Reshaping an antibody against a DUF2849 protein

The starting design is an antibody Fv that sits across two neighbouring patches of a DUF2849 domain-containing protein from a Rhodospirillaceae bacterium. Every structure and effect described here comes from computation, with no experimental check.

Target sequence: MKSPQVITANRLKDGDVVYLTPENKWSEKIDDAIVARSDEDIAAFMTIAKQAIKDLEIIDPYEFDVEHSGKELKPISMREIIRAAGPTIRRDLGKQARNE

Starting design: VH: QVHLEESGGGLVKPGGSLRLSCVASGFTFSDYVMSWIRQAPGKGLEWLSYISSSGNTISNADSMKGRFTISRDNARSSLYLQVHSLRVEDTAVYYCARILYDESLVEYYFDHWGQGTLVTVSS VL: QSALTQPPSASGTPGQRVTISCSGSSSNIDARRVHWYQQLPGTAPKLLIYSDNNRPSGVPDRFSGSRSGTSASLAISGLRSEDEADYYCAAAEILPLRFVFGTGTKVTVL

H: and L: mark the antibody's heavy and light chains, each numbered sequentially, and unprefixed residues belong to the target. The heavy chain covers a helix carrying Ile53, Lys54 and Asp55, along with the following loop at Leu56 and Glu57. The light chain's CDR-L3 lies against a second loop around Leu12 and Lys13.

1. What does H:Val106→Glu do in CDR-H3, where the valine only grazes Ile59? The result is a predicted gain, and this mutant becomes the current lead. The glutamate makes no consistent contact with the target, so the contacts leave the gain unexplained.

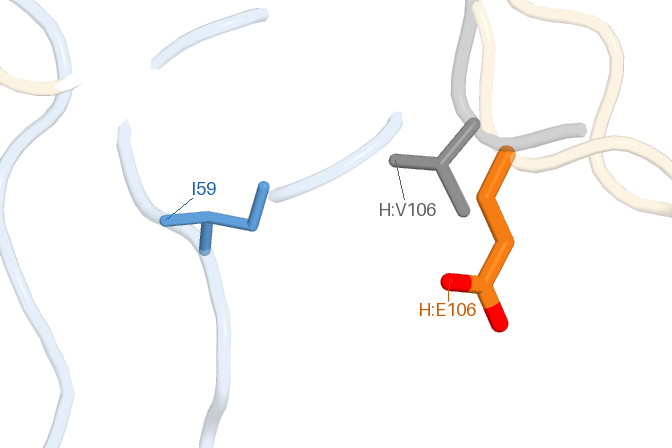
H:Val106→Glu beside Ile59, with the old side chain gray, the new one orange and the target's residues blue. Here and below, any dashes link polar atoms that lie close in one sampled model; some don't hold up in repeat predictions, and the text doesn't count them.

2. How does CDR-H1 respond to H:Val33→Tyr, at a site resting against Asp55 and Leu56? The modelled interface deteriorates sharply. No reliable pose emerges, so there are no new contacts to read, but a space that suits valine may be too tight for a tyrosine ring.

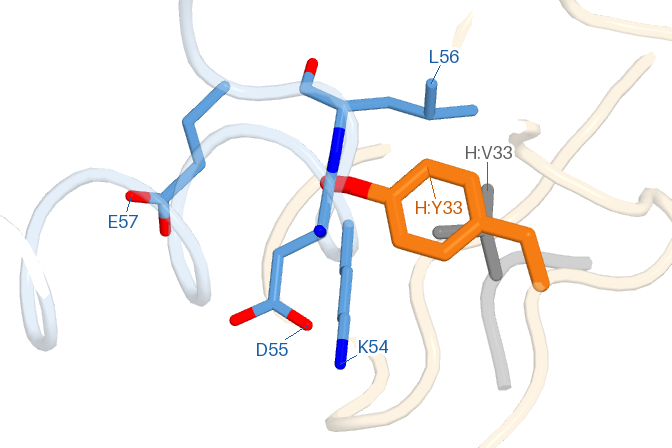
H:Val33→Tyr with Lys54, Asp55, Leu56 and Glu57.

3. What happens when CDR-L3 takes L:Ala92→Leu, L:Ile94→Leu and L:Leu95→Lys together? The alanine has no regular partner, the isoleucine touches Leu12, and the leucine meets Asn10, Leu12 and Gly15. This mutant is expected to be a stronger binder, and all three replacements carry forward. In a shifted pose, L:Leu92 reaches Leu56, L:Leu94 stays on Leu12 and L:Lys95 lies against Asp14, while CDR-H2 adds hydrogen bonds to Gln51 and Glu57. Extra hydrophobic cover for Leu56 may help, though no single replacement can claim the credit.

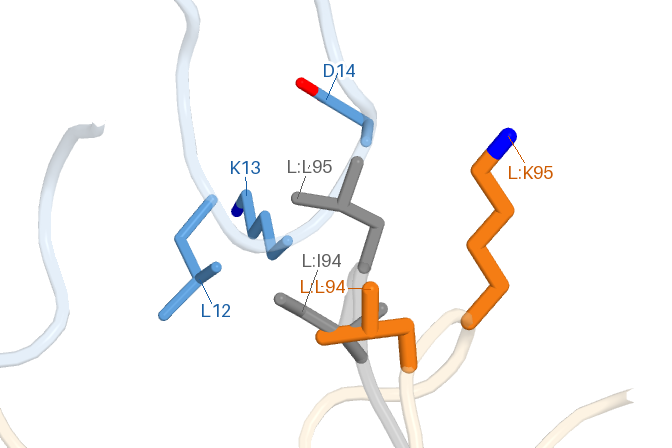
L:Leu95→Lys and L:Ile94→Leu near Leu12, Lys13 and Asp14, with the old binder overlaid on the new pose.

4. What comes of combining H:Tyr108→Leu, L:Leu97→Pro and L:Phe99→Trp? The tyrosine touches Leu12, Ile53, Lys54 and Leu56 and hydrogen-bonds to the Ile53 backbone. The leucine meets Leu12 and Lys13, and the phenylalanine meets Leu56. The predicted loss is large. The proline keeps the leucine's partners, but the pose moves and neither H:Leu108 nor L:Trp99 holds on to the target. Losing both aromatic contacts with Leu56 is a plausible cause.

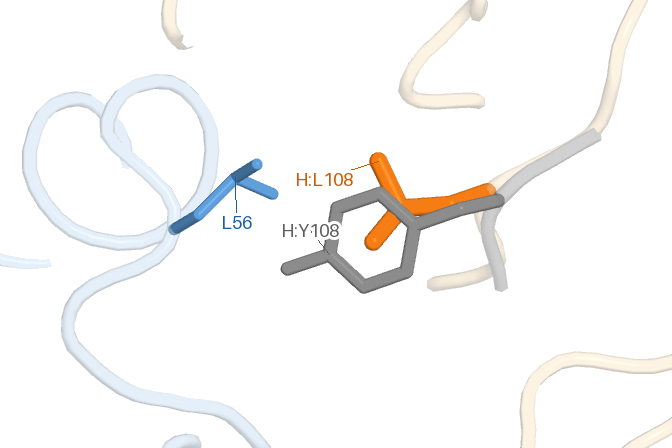
H:Tyr108→Leu near Leu56, with the old binder overlaid on the new pose.

5. How does L:Leu97→Thr fare in place of a leucine lying against Leu12 and Lys13? It is predicted to weaken binding. Threonine keeps both neighbours and hydrogen-bonds to their backbone, yet H:Tyr108 loses Leu12 and L:Leu92 loses Leu56. The new polar bonds apparently do not repay the lost hydrophobic packing.

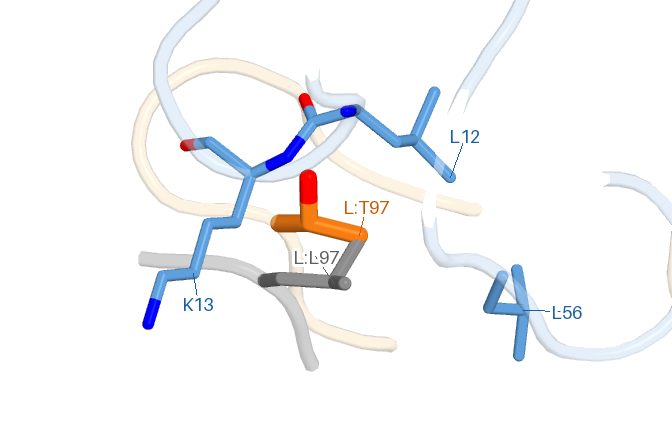
L:Leu97→Thr with Leu12, Lys13 and Leu56.

6. What about H:Tyr50→Asn with L:Leu94→Phe, where the old side chains contact Leu56 and Leu12 respectively? This mutant is predicted to bind much more weakly. Phenylalanine still meets Leu12, but asparagine hardly reaches Leu56, and the altered pose drops the hydrogen bonds to Gln51 and Glu57. Uncovering Leu56 is the likelier problem, although the phenylalanine could contribute.

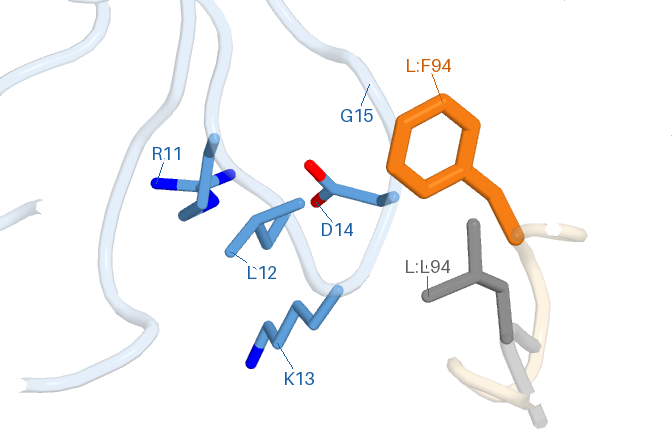
L:Leu94→Phe beside the stretch from Arg11 to Gly15.

7. How does H:Tyr108→Leu behave alongside L:Lys95→Leu? The tyrosine bridges both target patches, and the lysine touches Asp14. A large loss is predicted. The pose shifts, and L:Leu95 returns to Asn10 and Gly15, while H:Leu108 retains only Leu56. Leucine lacks the tyrosine's reach and its hydroxyl, which probably accounts for some of the loss.

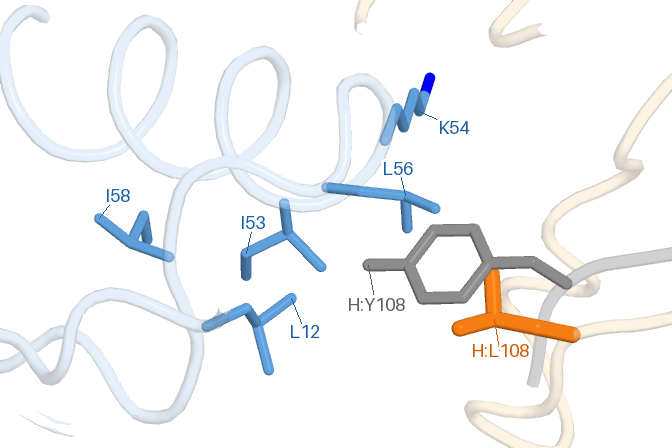
H:Tyr108→Leu among Leu12, Ile53, Lys54, Leu56 and Ile58.

8. What is the effect of H:Tyr101→Pro, where the ring lies on Ile53 and Lys54? The mutant is expected to be a weaker binder. Proline touches only Lys54, and although H:Leu105 picks up Ile53, L:Leu92 lets go of Leu56. In this setting, the smaller residue seems to cover the helix less well.

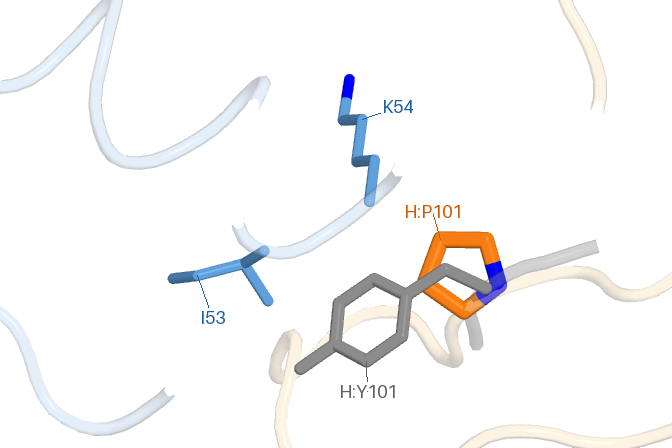
H:Tyr101→Pro against Ile53 and Lys54.

9. Where do H:Asp31→Lys and L:Phe99→Val lead? The aspartate just brushes Gln51 and Lys54, and the phenylalanine contacts Leu56. Predicted binding is essentially unchanged, and the current lead stays. H:Lys31 hydrogen-bonds to Gln51 through its backbone, while the valine falls short of the target. Either both sites are tolerant or their effects cancel.

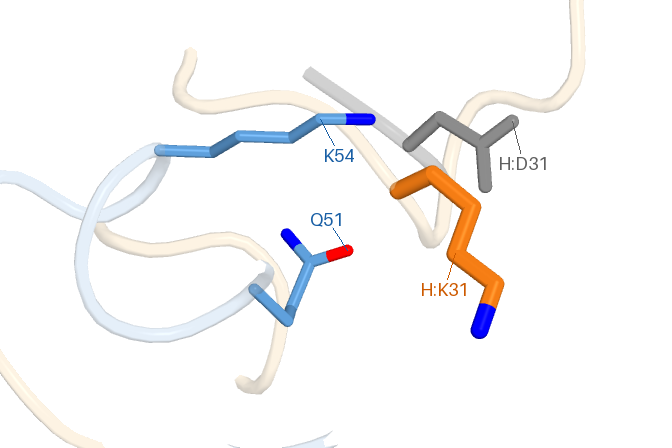
H:Asp31→Lys near Gln51 and Lys54.

10. What happens when H:Tyr101→Pro is paired with L:Lys95→Trp? The outgoing tyrosine covers Ile53 and Lys54, and the lysine meets Asp14. The modelled interface improves, and both replacements enter the current lead. Tryptophan spreads across Asn10, Leu12, Asp14, Gly15 and Ile59 and hydrogen-bonds to the Leu12 backbone. As the pose adjusts, H:Tyr50 and H:Ile58 form hydrogen bonds to the Leu56 backbone and to Lys13, respectively. Proline, again touching only Lys54, was a predicted loss alone, so the broad indole ring probably drives the gain.

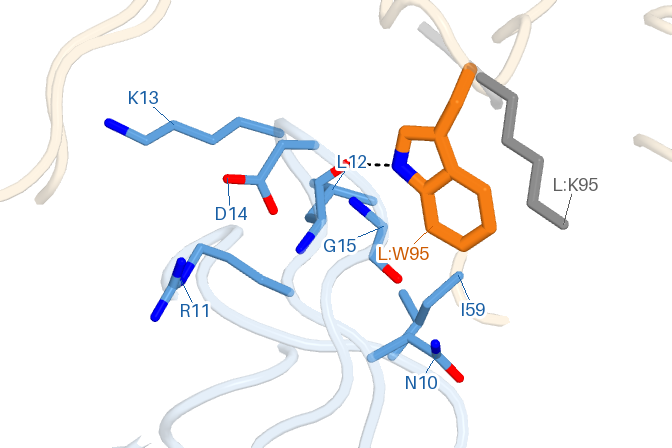
L:Lys95→Trp beside Ile59 and the stretch from Asn10 to Gly15, with the old binder overlaid on the new pose.

11. How do H:Glu103→Tyr and L:Trp95→Asp compare with a glutamate salt-bridged to Lys54 and a tryptophan covering the Leu12 loop? The pair is predicted to weaken binding. Tyrosine settles on Ile53 and Lys54 but cannot form the salt bridge, and aspartate only skims Lys13. The pose moves, undoing the H:Tyr50 and H:Ile58 hydrogen bonds. Both the lost charge pairing and the lost ring could matter.

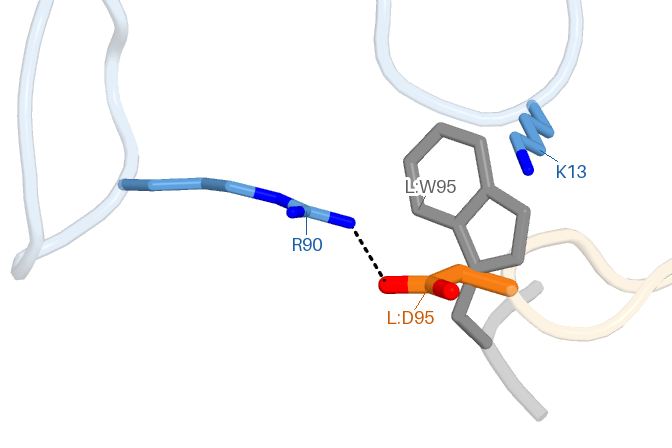
L:Trp95→Asp with Lys13 and Arg90, with the old binder overlaid on the new pose.

12. What follows from H:Thr57→Leu, H:Ser59→Asn and H:Tyr108→Met? The threonine grazes Leu56 and Glu57, and the serine grazes Lys13. The tyrosine contacts Leu12, Ile53 and Leu56 and bonds to the Ile53 backbone. The mutant is expected to be a far weaker binder. Leucine and asparagine now sit against Glu57 and Lys13, but methionine gives up Leu12 and the hydrogen bond, and the shifted pose breaks the Lys54 salt bridge. Suspicion again falls on removing the tyrosine, though the three effects cannot be separated.

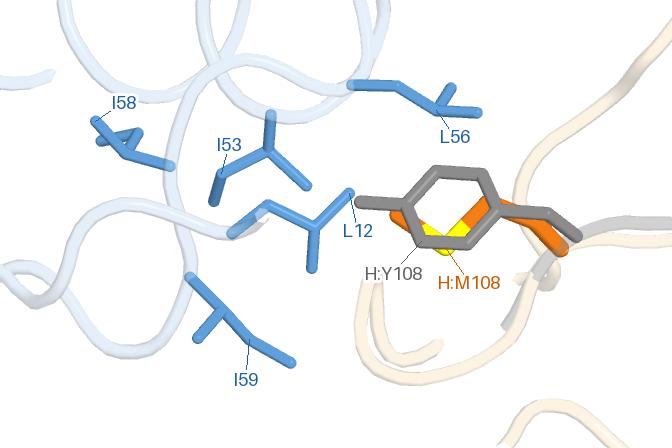
H:Tyr108→Met among Leu12, Ile53, Leu56, Ile58 and Ile59.

13. How does the trio H:Pro101→Phe, H:Glu103→Val and L:Trp95→Leu perform? Proline and glutamate both meet Lys54, the latter through a salt bridge, while tryptophan spans the Leu12 loop and Ile59. The modelled interface deteriorates severely. Phenylalanine regains Ile53 in a changed pose, but valine loses the target and leucine scarcely reaches Lys13 and Asp14. Restoring a ring at H:101 seems unable to offset losing the salt bridge and the indole.

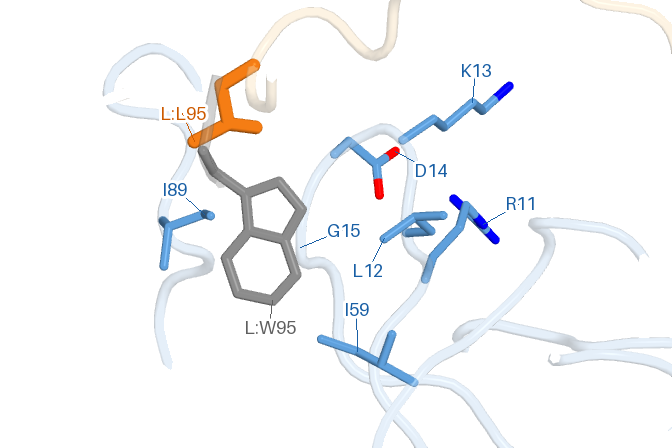
L:Trp95→Leu with Ile59, Ile89 and the stretch from Arg11 to Gly15.

14. What do H:Thr57→Tyr and H:Tyr108→Phe bring? The threonine sits at the fringe of Leu56 and Glu57, while the tyrosine bridges the patches and bonds to Ile53. This mutant is predicted to bind more weakly. H:Tyr57 reaches Arg11, Lys13, Leu56 and Glu57 and bonds to the Lys13 backbone. However, H:Phe108 loses Leu12 and the Ile53 hydrogen bond, and the Lys54 salt bridge disappears. The loss is milder than in mutants with leucine or methionine at H:108, hinting that both ring and hydroxyl count, though the accompanying replacements differ.

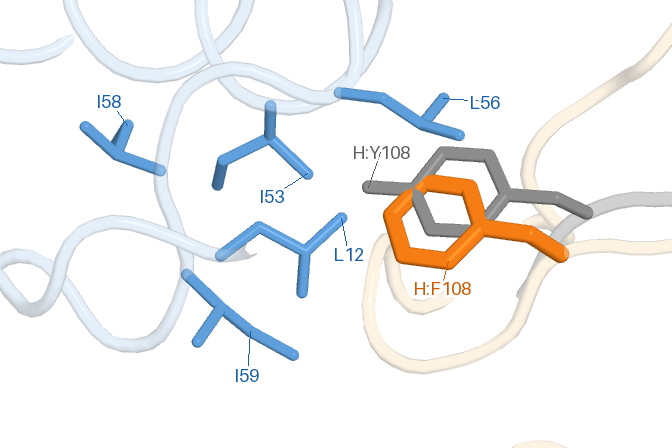
H:Tyr108→Phe among Leu12, Ile53, Leu56, Ile58 and Ile59.

15. What does H:Ser59→Phe do where serine only brushes Lys13? The outcome is a predicted loss. The ring contacts Leu12, Lys13 and Leu56, but the pose shifts, H:Tyr50 loses its hold on Leu56 and H:Val33 leaves Asp55. The added bulk appears to displace more useful contacts than it creates.

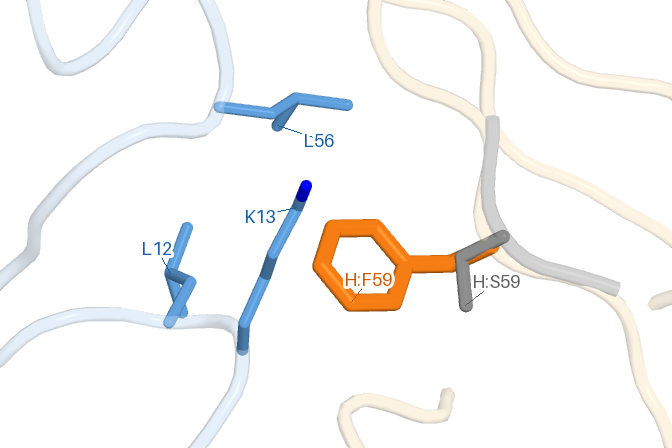
H:Ser59→Phe near Leu12, Lys13 and Leu56, with the old binder overlaid on the new pose.

The best design overall is mutant 10, carrying H:Pro101, H:Glu106, L:Leu92, L:Leu94 and L:Trp95. It has a confidently modelled interface and is predicted to bind much more tightly than the starting design.

Final design: VH: QVHLEESGGGLVKPGGSLRLSCVASGFTFSDYVMSWIRQAPGKGLEWLSYISSSGNTISNADSMKGRFTISRDNARSSLYLQVHSLRVEDTAVYYCARILPDESLEEYYFDHWGQGTLVTVSS VL: QSALTQPPSASGTPGQRVTISCSGSSSNIDARRVHWYQQLPGTAPKLLIYSDNNRPSGVPDRFSGSRSGTSASLAISGLRSEDEADYYCAALELWPLRFVFGTGTKVTVL

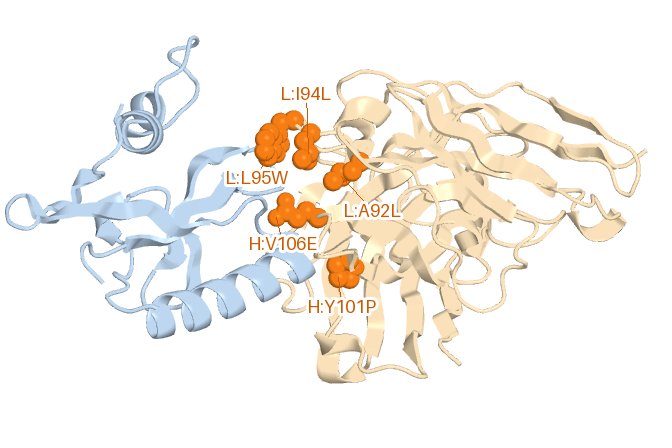
The final complex, with the target pale blue, the binder pale orange and side chains that differ from the start as orange spheres.

For this target, the predictions favor hydrophobic cover around Leu56, supplied by a compact H:Val33 together with H:Tyr50, H:Ile99, H:Tyr108 and L:Phe99, of which the last may be dispensable. H:Tyr108 also links Leu12 to Ile53 and bonds to the helix backbone. Every mutant lacking it is predicted to be weaker, although it is never replaced alone. The Leu12 loop appears to prefer a broad tryptophan at L:95, flanked by leucines at L:94 and L:97.

Polar partners complete the modelled interface: H:Ser53 bonds to Asp55, and an acidic H:Glu103 pairs with Lys54. H:Glu106 ends up against Ile53 and Ile59 and bonds to the Asp60 backbone, despite the like charge nearby. The predictions argue against large rings at H:33 or H:59, against threonine at L:97, and against buying new contacts at the cost of the packing around Leu12 and Leu56.